User: The target is a GRAM domain-containing protein from Streptosporangiaceae: MDERELFEVFQGTDIIVTPGEVLLRKGGANLWRGREAVGGRLWLTSKWLVFRSHSMNFQAGVWAWPLEEILSTAPVNTLVIVPNGMEIALRSDERIKFVVHRRREWMSAIAKAKE
The starting antibody Fv, with heavy (HC) and light (LC) chains each numbered sequentially, is: VH: EVQLQQSGPELVKPGASVKMSCKASGYTFTSSAMHWVKQKPGQGLEWIGYIEPGNGNTKYNEKFKGKATLTSDKSSSTAYMELSSLASEDSAVYYCAREDLLFVLDYWGQGTLVTVSA VL: NIMMTQSPSSLAVSAGEKVTMSCKSSQSVYDDEFDLIFLAWYQQKPGQSPKLLIYWAEDRFSGVPDRFTGSGSGTDFTLTISSVQAEDLAVYYCHQSYNDYTFGGGTKLEIK

Co-folded model of the target and the binder:
């Protein structure tokens, strides 16, 4: 576990790292926003799911969801036959869609982090 | 539907320049890098470089520095490549391709044939 | 630059046969920040533009049939077609995007 990497997750945000917070999983992802995908990095911590676009995107930004806002995850096969889609259902009824490598591992990691 | 429509074929003389276009539709032009790829007749694919339309940044394969110049126009959702000081080895099909899925070329234009002939 | 070496340069098989082709990189194309292997496979049918088949070493792009499988680790990568069909006549290119963008020389697949 790299505490330096945990600080990098939240760099440029106003999120304060919680004492004892740990990084659980990371990887490349595409965040789907309407009809477009934004490529970047996805992190799962013991408190947050965080997506940061890579610097080549015009729509650069950081998005973060506290784990308590996440209700569930499900595979998504309706994104124009994209087999690695993962949908995150939020308490606000908003649905966030990602394309990730090995989506079942991501879904399992999120579920475990919420336990 | 993502589409990349490239300009038509060019017949040009040695020493001249040519500027070709790649018009994008079906996605937000400034959200993805646009790459250019060369293919000589009967040969493989060779990466030329990319442009990020949102910020104007470019990167070139060292082999094509000084040969190719990449630009874009946000208002028309069009990427451009200019080839200078044309020679016979520049005769090829040139593709534009959109980068998505983290550094992957997911949609390609139909290609622009450039023929350099004395 | 990362060199990408494909083999064989060409092969011919009968419809329904299994095909395996190789791609070797001169160095690792794994990125630990993304936890991804930046290795893709493209199909170019005669007279057509290249089309993406496989990205991140093993993930099939939209509309790509299940018979296409990407695999590999380290510097050795494989594209497998489990039961070749006539429409699979093409040149197959591997491609790395870890450091710049480099295509392999291609493997031409012919159907007997």
């Amino acid at each position: 576990m790299d505490e330096r990497e945990l600080f990098e997750v939240f760099q440029g945000t106003d999120i304060i790292v919680t004492p004892g917070e740990v990084l659980l999983r990371k990887g490349g992802a595409n965040l789907w926003r309407g009809r477009e995908a934004v490529g970047g990095r996805l992190w799962l911590t013991s408190k947050w799911l965080v997506f940061r676009s890579h610097s080549m995107n015009f729509q650069a930004g950081v998005w973060a969801w506290p784990l308590e806002e996440i209700l569930s995850t499900a595979p998504v096969n309706t994104l124009v036959i994209v087999p690695n889609g993962m949908e995150i259902a939020l308490r606000s009824d908003e649905r966030i869609k990602f394309v990730v490598h090995r989506r079942r591992e991501w879904m399992s990691a999120i579920a475990k982090a919420k336990e | 539907e993502v589409q990349l429509q490239q300009s038509g074929p060019e017949l040009v003389k040695p020493g001249a320049s040519v500027k070709m276009s790649c018009k994008a539709s079906g996605y937000t032009f400034t959200s993805s890098a646009m790459h250019w790829v060369k293919q000589k007749p009967g040969q493989g694919l060779e990466w030329i470089g990319y442009i990020e339309p949102g910020n104007g940044n470019t990167k070139y394969n060292e082999k094509f520095k000084g040969k190719a110049t990449l630009t874009s126009d946000k208002s028309s959702s069009t990427a451009y490549m200019e080839l200078s000081s044309l020679a016979s080895e520049d005769s090829a099909v040139y593709y534009c391709a959109r980068e998505d899925l983290l550094f992957v070329l997911d949609y390609w234009g139909q290609g622009t044939l450039v023929t350099v002939s004395a | 630059n990362i060199m990408m070496t494909q083999s064989p340069s060409s092969l011919a098989v009968s419809a329904g046969e299994k095909v395996t082709m190789s791609c070797k990189s001169s160095q690792s194309v794994y990125d630990d920040e993304f936890d991804l292997i930046f290795l893709a496979w493209y199909q170019q049918k005669p007279g057509q533009s290249p089309k993406l088949l496989i990205y991140w070493a093993e993930d099939r792009f939209s509309g790509v049939p299940d018979r296409f499988t990407g695999s590999g680790s380290g510097t050795d990568f494989t594209l497998t077609i489990s039961s070749v069909q006539a429409e699979d006549l093409a040149v197959y290119y591997c491609h790395q995007s870890y450091n710049d963008y480099t295509f392999g020389g291609g493997t031409k697949l012919e159907i007997k």

Model: Every structure and binding outcome here is computed rather than measured.

User: Would HC T30P with HC F103G make binding worse or better?

Model: Far worse, by prediction. HC F103 rests against target H54, and HC T30 only grazes target F58; the variant has no reliable pose. Losing the ring or altering loop flexibility could be responsible, but the two substitutions cannot be separated.

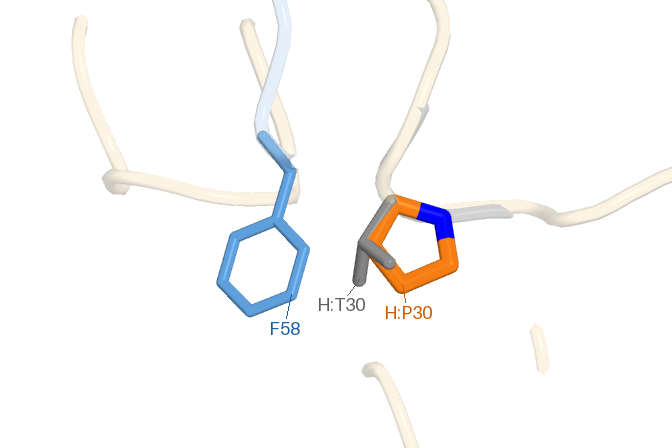
HC T30P is overlaid on the earlier pose near target F58, with the old side chain gray, the new one orange and the target blue. In every panel, a dashed line is a polar contact in that particular model; the text follows the consensus of the predictions, so the two can differ.

User: Does combining HC Y50F, LC F34L and LC D35G hurt binding?

Model: Yes, predicted binding suffers badly, and no dependable pose emerges. LC F34 normally lies against target G28, G40 and R41, with a backbone hydrogen bond to G28. HC Y50 and LC D35 make little or no contact, so the lost ring is a plausible, unproven cause.

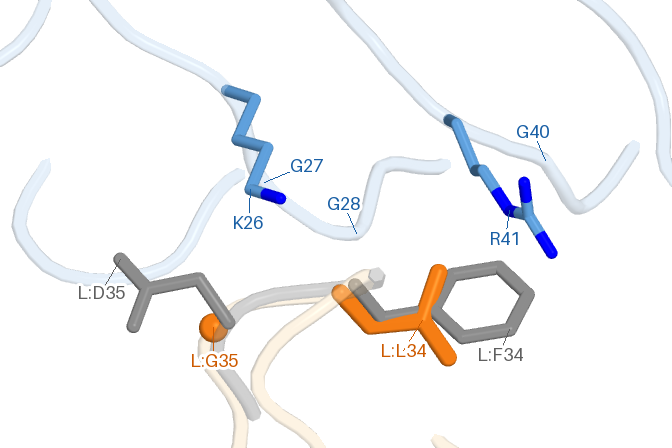
LC F34L and D35G are shown with target K26, G27, G28, G40 and R41.

User: Suppose HC E52K and LC E33D go in. What happens?

Model: Binding is predicted to improve, and this becomes the working design. HC position 52 loses a faint contact with target M56, and the shorter LC D33 eases away from target R41. Elsewhere, LC Y55 gains a hydrogen bond to target N84, so the benefit may be indirect.

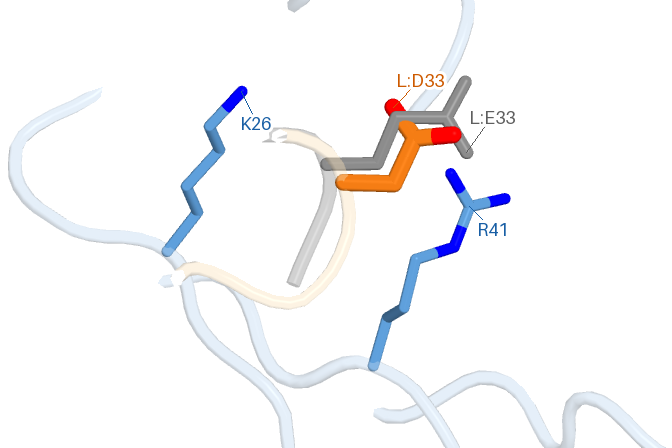
LC E33D is shown with target K26 and R41.

User: True or false: HC L102N with LC D32P boosts affinity.

Model: False; predicted affinity falls steeply, and the binder cannot be placed with confidence. HC L102 covers target G28, A29 and G39, a patch that probably suits leucine better than polar asparagine. LC D32 forms a salt bridge and a backbone hydrogen bond with target K26, and proline removes that charge.

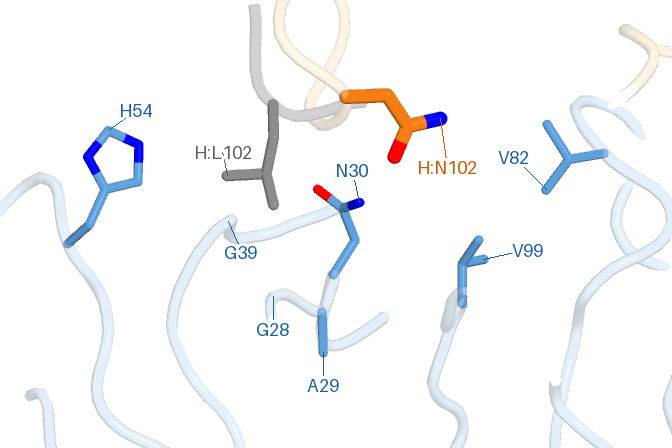
HC L102N is overlaid on the earlier pose near target G28, A29, N30 and G39.

User: Is HC F103H beneficial, detrimental or neutral?

Model: Detrimental, in the prediction. This CDR-H3 residue gives up its packing against target H54 and merely brushes target M56. A smaller, more polar ring seems a poor replacement for phenylalanine.

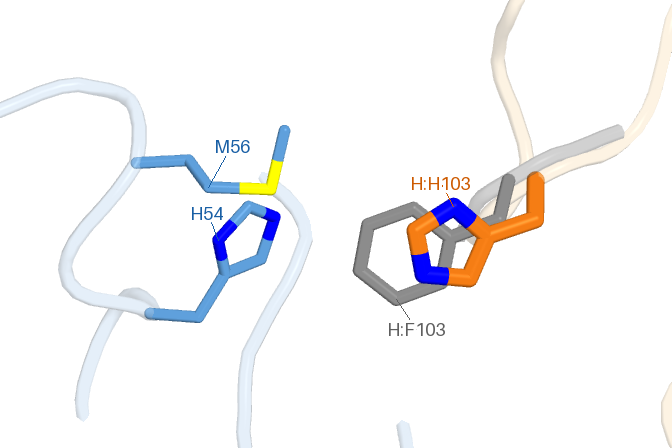
HC F103H is shown with target H54 and M56.

User: Is a variant with HC T28Y, HC D100Q and LC F61Y stronger or weaker than the working design?

Model: Stronger, as modelled, and all three carry forward. HC Y28 packs against target E36, which threonine hardly reaches. HC position 100 keeps light contact with target N30 and A37 while shedding its charge. LC position 61 trades packing against target I81 and V82 for glancing contact with V82 and P83. No single substitution can take the credit.

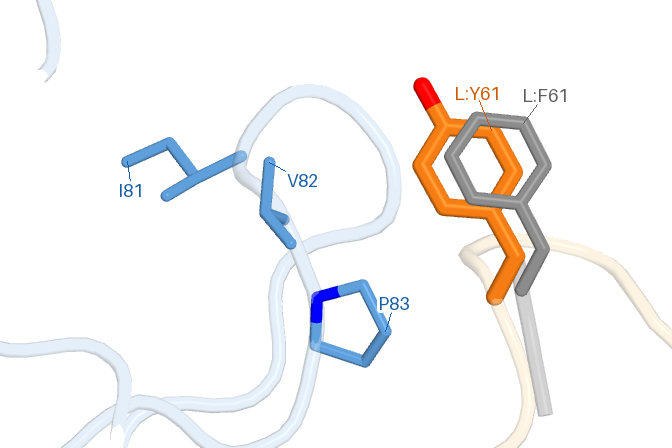
LC F61Y is shown with target I81, V82 and P83.

User: Would HC R98F make binding worse or better?

Model: Better, by prediction, so it joins the working design. Neither residue steadily touches the target, but HC Q100 and L102 gain backbone hydrogen bonds to target N30, and HC L101 packs against it. Phenylalanine at the base of CDR-H3 may reposition the loop, outweighing the packing lost by HC S31 on target E36 and HC K52 on target M56.

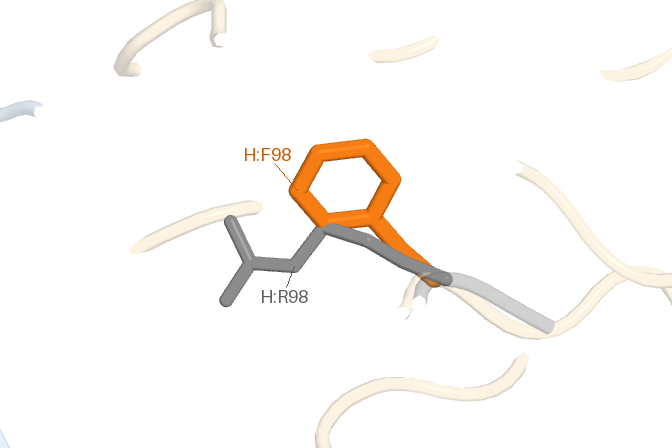
HC R98F is shown with no target residue close enough to draw.

User: Do HC S31N, HC L101F and LC F34L together hurt binding?

Model: Yes, modelled binding drops sharply. HC position 31 loses its hydrogen bonds to target E36, and HC F101 keeps target V99 but leaves N30, as does the HC Q100 backbone. LC L34 retains the backbone bond to target G28 but no longer covers G40 or H54. New contacts elsewhere, including HC Y27 against target W32, apparently cannot compensate.

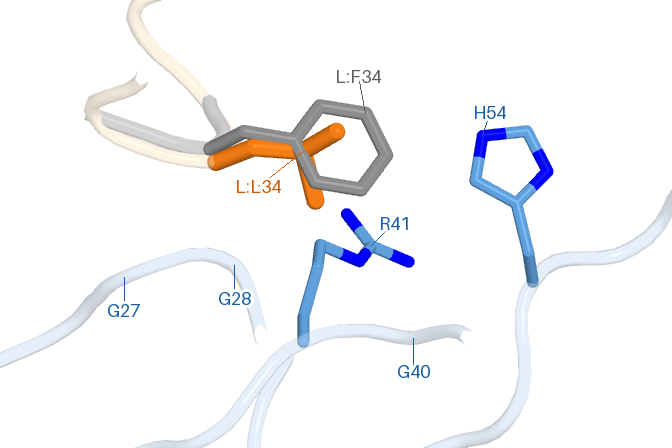
LC F34L is shown with target G28, G40, R41 and H54.

User: Suppose HC F29Y is introduced. What happens?

Model: Little change is predicted, and the working design stays. HC F29 leans on target E36, whereas tyrosine makes no steady contact, suggesting that this packing is dispensable.

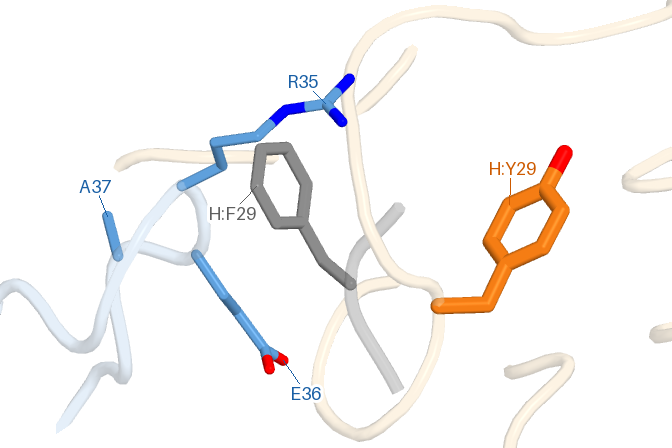
HC F29Y is shown with target R35, E36 and A37.

User: True or false: LC Y55V, W56L and E58Y together raise affinity.

Model: False; computed affinity is far lower, with no trustworthy pose. In the working design, LC Y55 hydrogen-bonds to target N84, LC W56 covers target V99, V100 and H101, and LC E58 hydrogen-bonds to target H101 and pairs with R102. Removing a hydroxyl, a broad ring and a negative charge probably dismantles this patch.

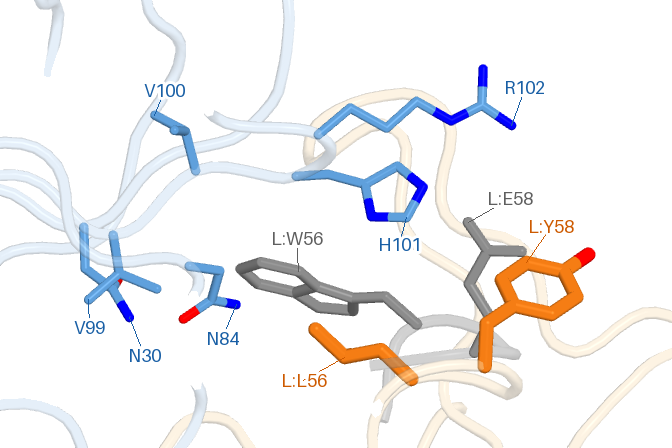
LC W56L and E58Y are shown with target N84, V99, V100, H101 and R102.

User: Choose a label for HC Y28N, HC Q100G and LC Y61F together: beneficial, detrimental or neutral.

Model: Detrimental, as modelled. HC N28 gains hydrogen bonds to target R35 and E36, and LC position 61 shifts from target I81 to P83. HC G100 keeps the backbone bond to target N30 but loses glutamine's packing against W32. That loss, or a looser loop, may outweigh the new bonds.

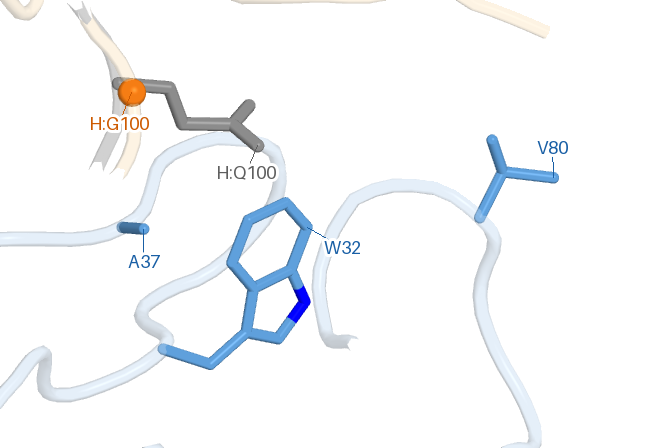
HC Q100G is shown with target W32, A37 and V80.

User: Is the HC Y27Q variant a stronger binder or a weaker one?

Model: Neither; predicted binding is about equal, and it is not adopted. Tyrosine lies against target R35 while glutamine only skims it, so that contact appears to matter little.

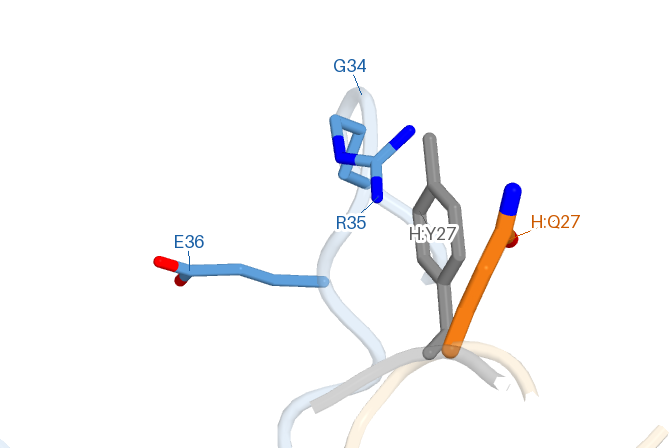
HC Y27Q is shown with target G34, R35 and E36.

User: Would LC W56H make binding worse or better?

Model: Worse, by prediction. Tryptophan spans target V99, V100 and H101, but histidine only grazes H101, and LC L36 also loses its packing against target G28. This largely nonpolar stretch seems to need the broader ring.

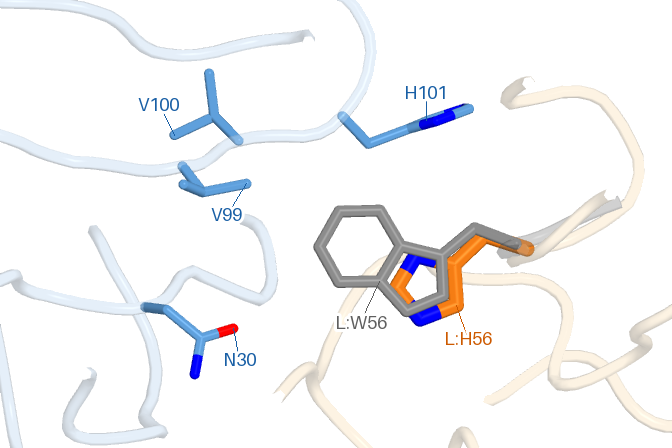
LC W56H is shown with target N30, V99, V100 and H101.

User: Does LC F34S hurt binding?

Model: Yes, predicted binding suffers severely. Serine keeps the backbone hydrogen bond to target G28 but loses the packing against G28, G40, R41 and H54. LC D33 gains a salt bridge to target R41 as LC D32 loses one to target K26. Glycines leave the target's backbone exposed, which probably favors a flat ring and fits the poor results of both variants containing LC F34L.

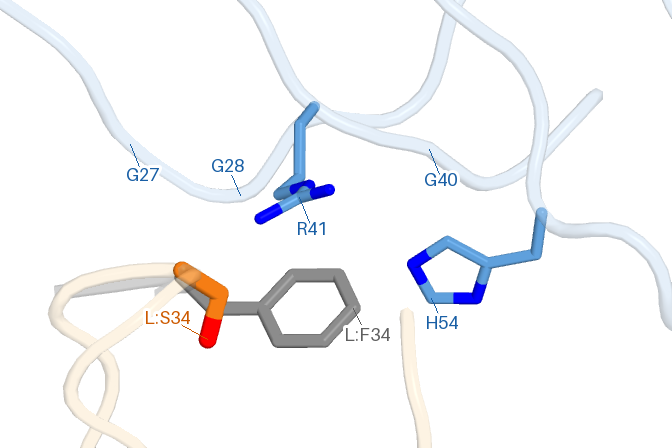
LC F34S is shown with target G28, G40, R41 and H54.

User: Suppose LC L36F, Y55H and S62G go in. What happens?

Model: Binding is expected to weaken greatly. LC F36 keeps target G28 but loses H101, LC H55 swaps the hydrogen bond to target N84 for packing against V82, and LC position 62 stays peripheral. The LC F34 bond to target G28 and the LC D32 salt bridge to target K26 also vanish, hinting that CDR-L1 is displaced.

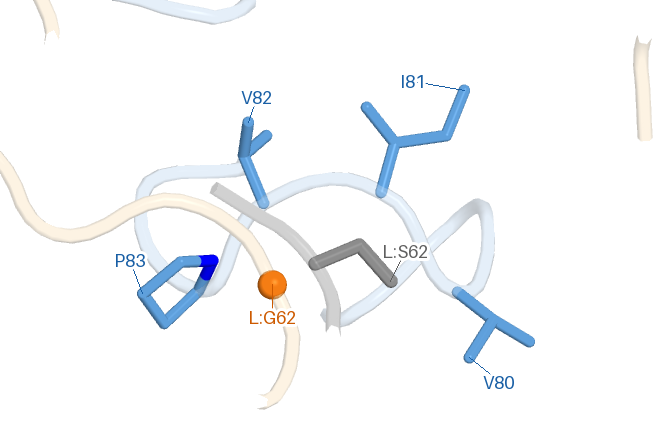
LC S62G is shown with target V80, I81, V82 and P83.

User: True or false: LC D33E boosts affinity.

Model: False; predicted affinity stays about level, so LC D33 remains. The longer glutamate forms a salt bridge with target R41, which aspartate scarcely reaches, but LC D32 loses its bridge to target K26. The two effects may cancel.

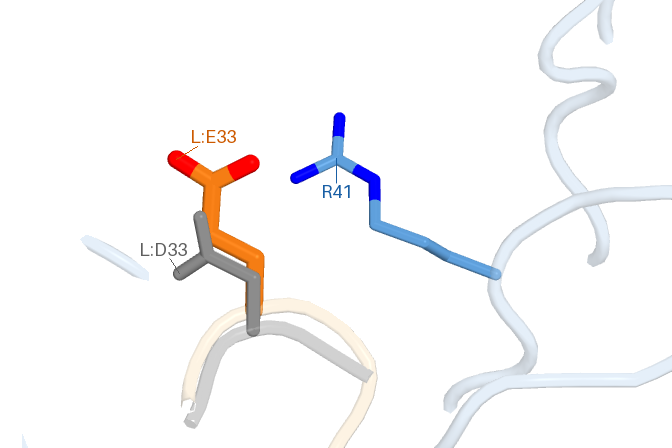
LC D33E is shown with target R41.

User: Which design is best overall?

Model: The working design with HC T28Y, E52K, R98F and D100Q plus LC E33D and F61Y, which has a confidently modelled interface and is predicted to bind far better than the start: VH: EVQLQQSGPELVKPGASVKMSCKASGYYFTSSAMHWVKQKPGQGLEWIGYIKPGNGNTKYNEKFKGKATLTSDKSSSTAYMELSSLASEDSAVYYCAFEQLLFVLDYWGQGTLVTVSA VL: NIMMTQSPSSLAVSAGEKVTMSCKSSQSVYDDDFDLIFLAWYQQKPGQSPKLLIYWAEDRYSGVPDRFTGSGSGTDFTLTISSVQAEDLAVYYCHQSYNDYTFGGGTKLEIK

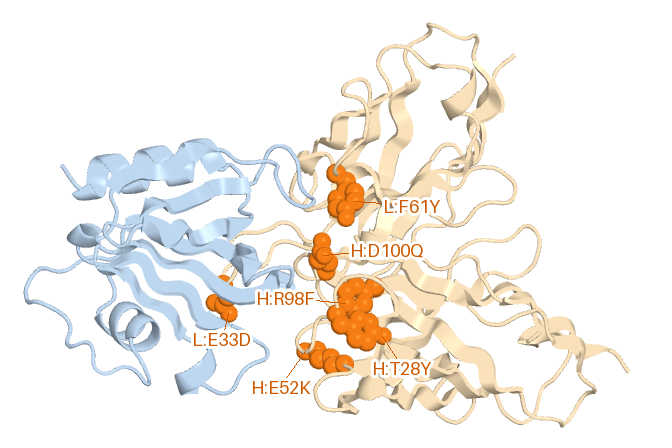
The final complex shows the target in pale blue, the binder in pale orange and the substituted side chains as orange spheres.

User: What does this target want from a binder?

Model: The predictions most clearly favor aromatic rings: LC F34 over target G28 and G40, LC W56 across target V99 to H101, and phenylalanine over histidine at HC 103. They also favor HC F98, apparently for presenting the CDR-H3 backbone to target N30.

With less certainty, since the evidence comes from combined substitutions, they favor leucines at HC 101, HC 102 and LC 36, and HC Q100 against target W32. The same goes for acidic LC D32 and E58 facing target K26 and R102, and the hydroxyl-bearing HC S31 and LC Y55 facing target E36 and N84.

HC 27, HC 29 and LC 33 tolerate the substitutions tried. The predictions argue against shrinking the central rings or trading their packing for extra polar contacts.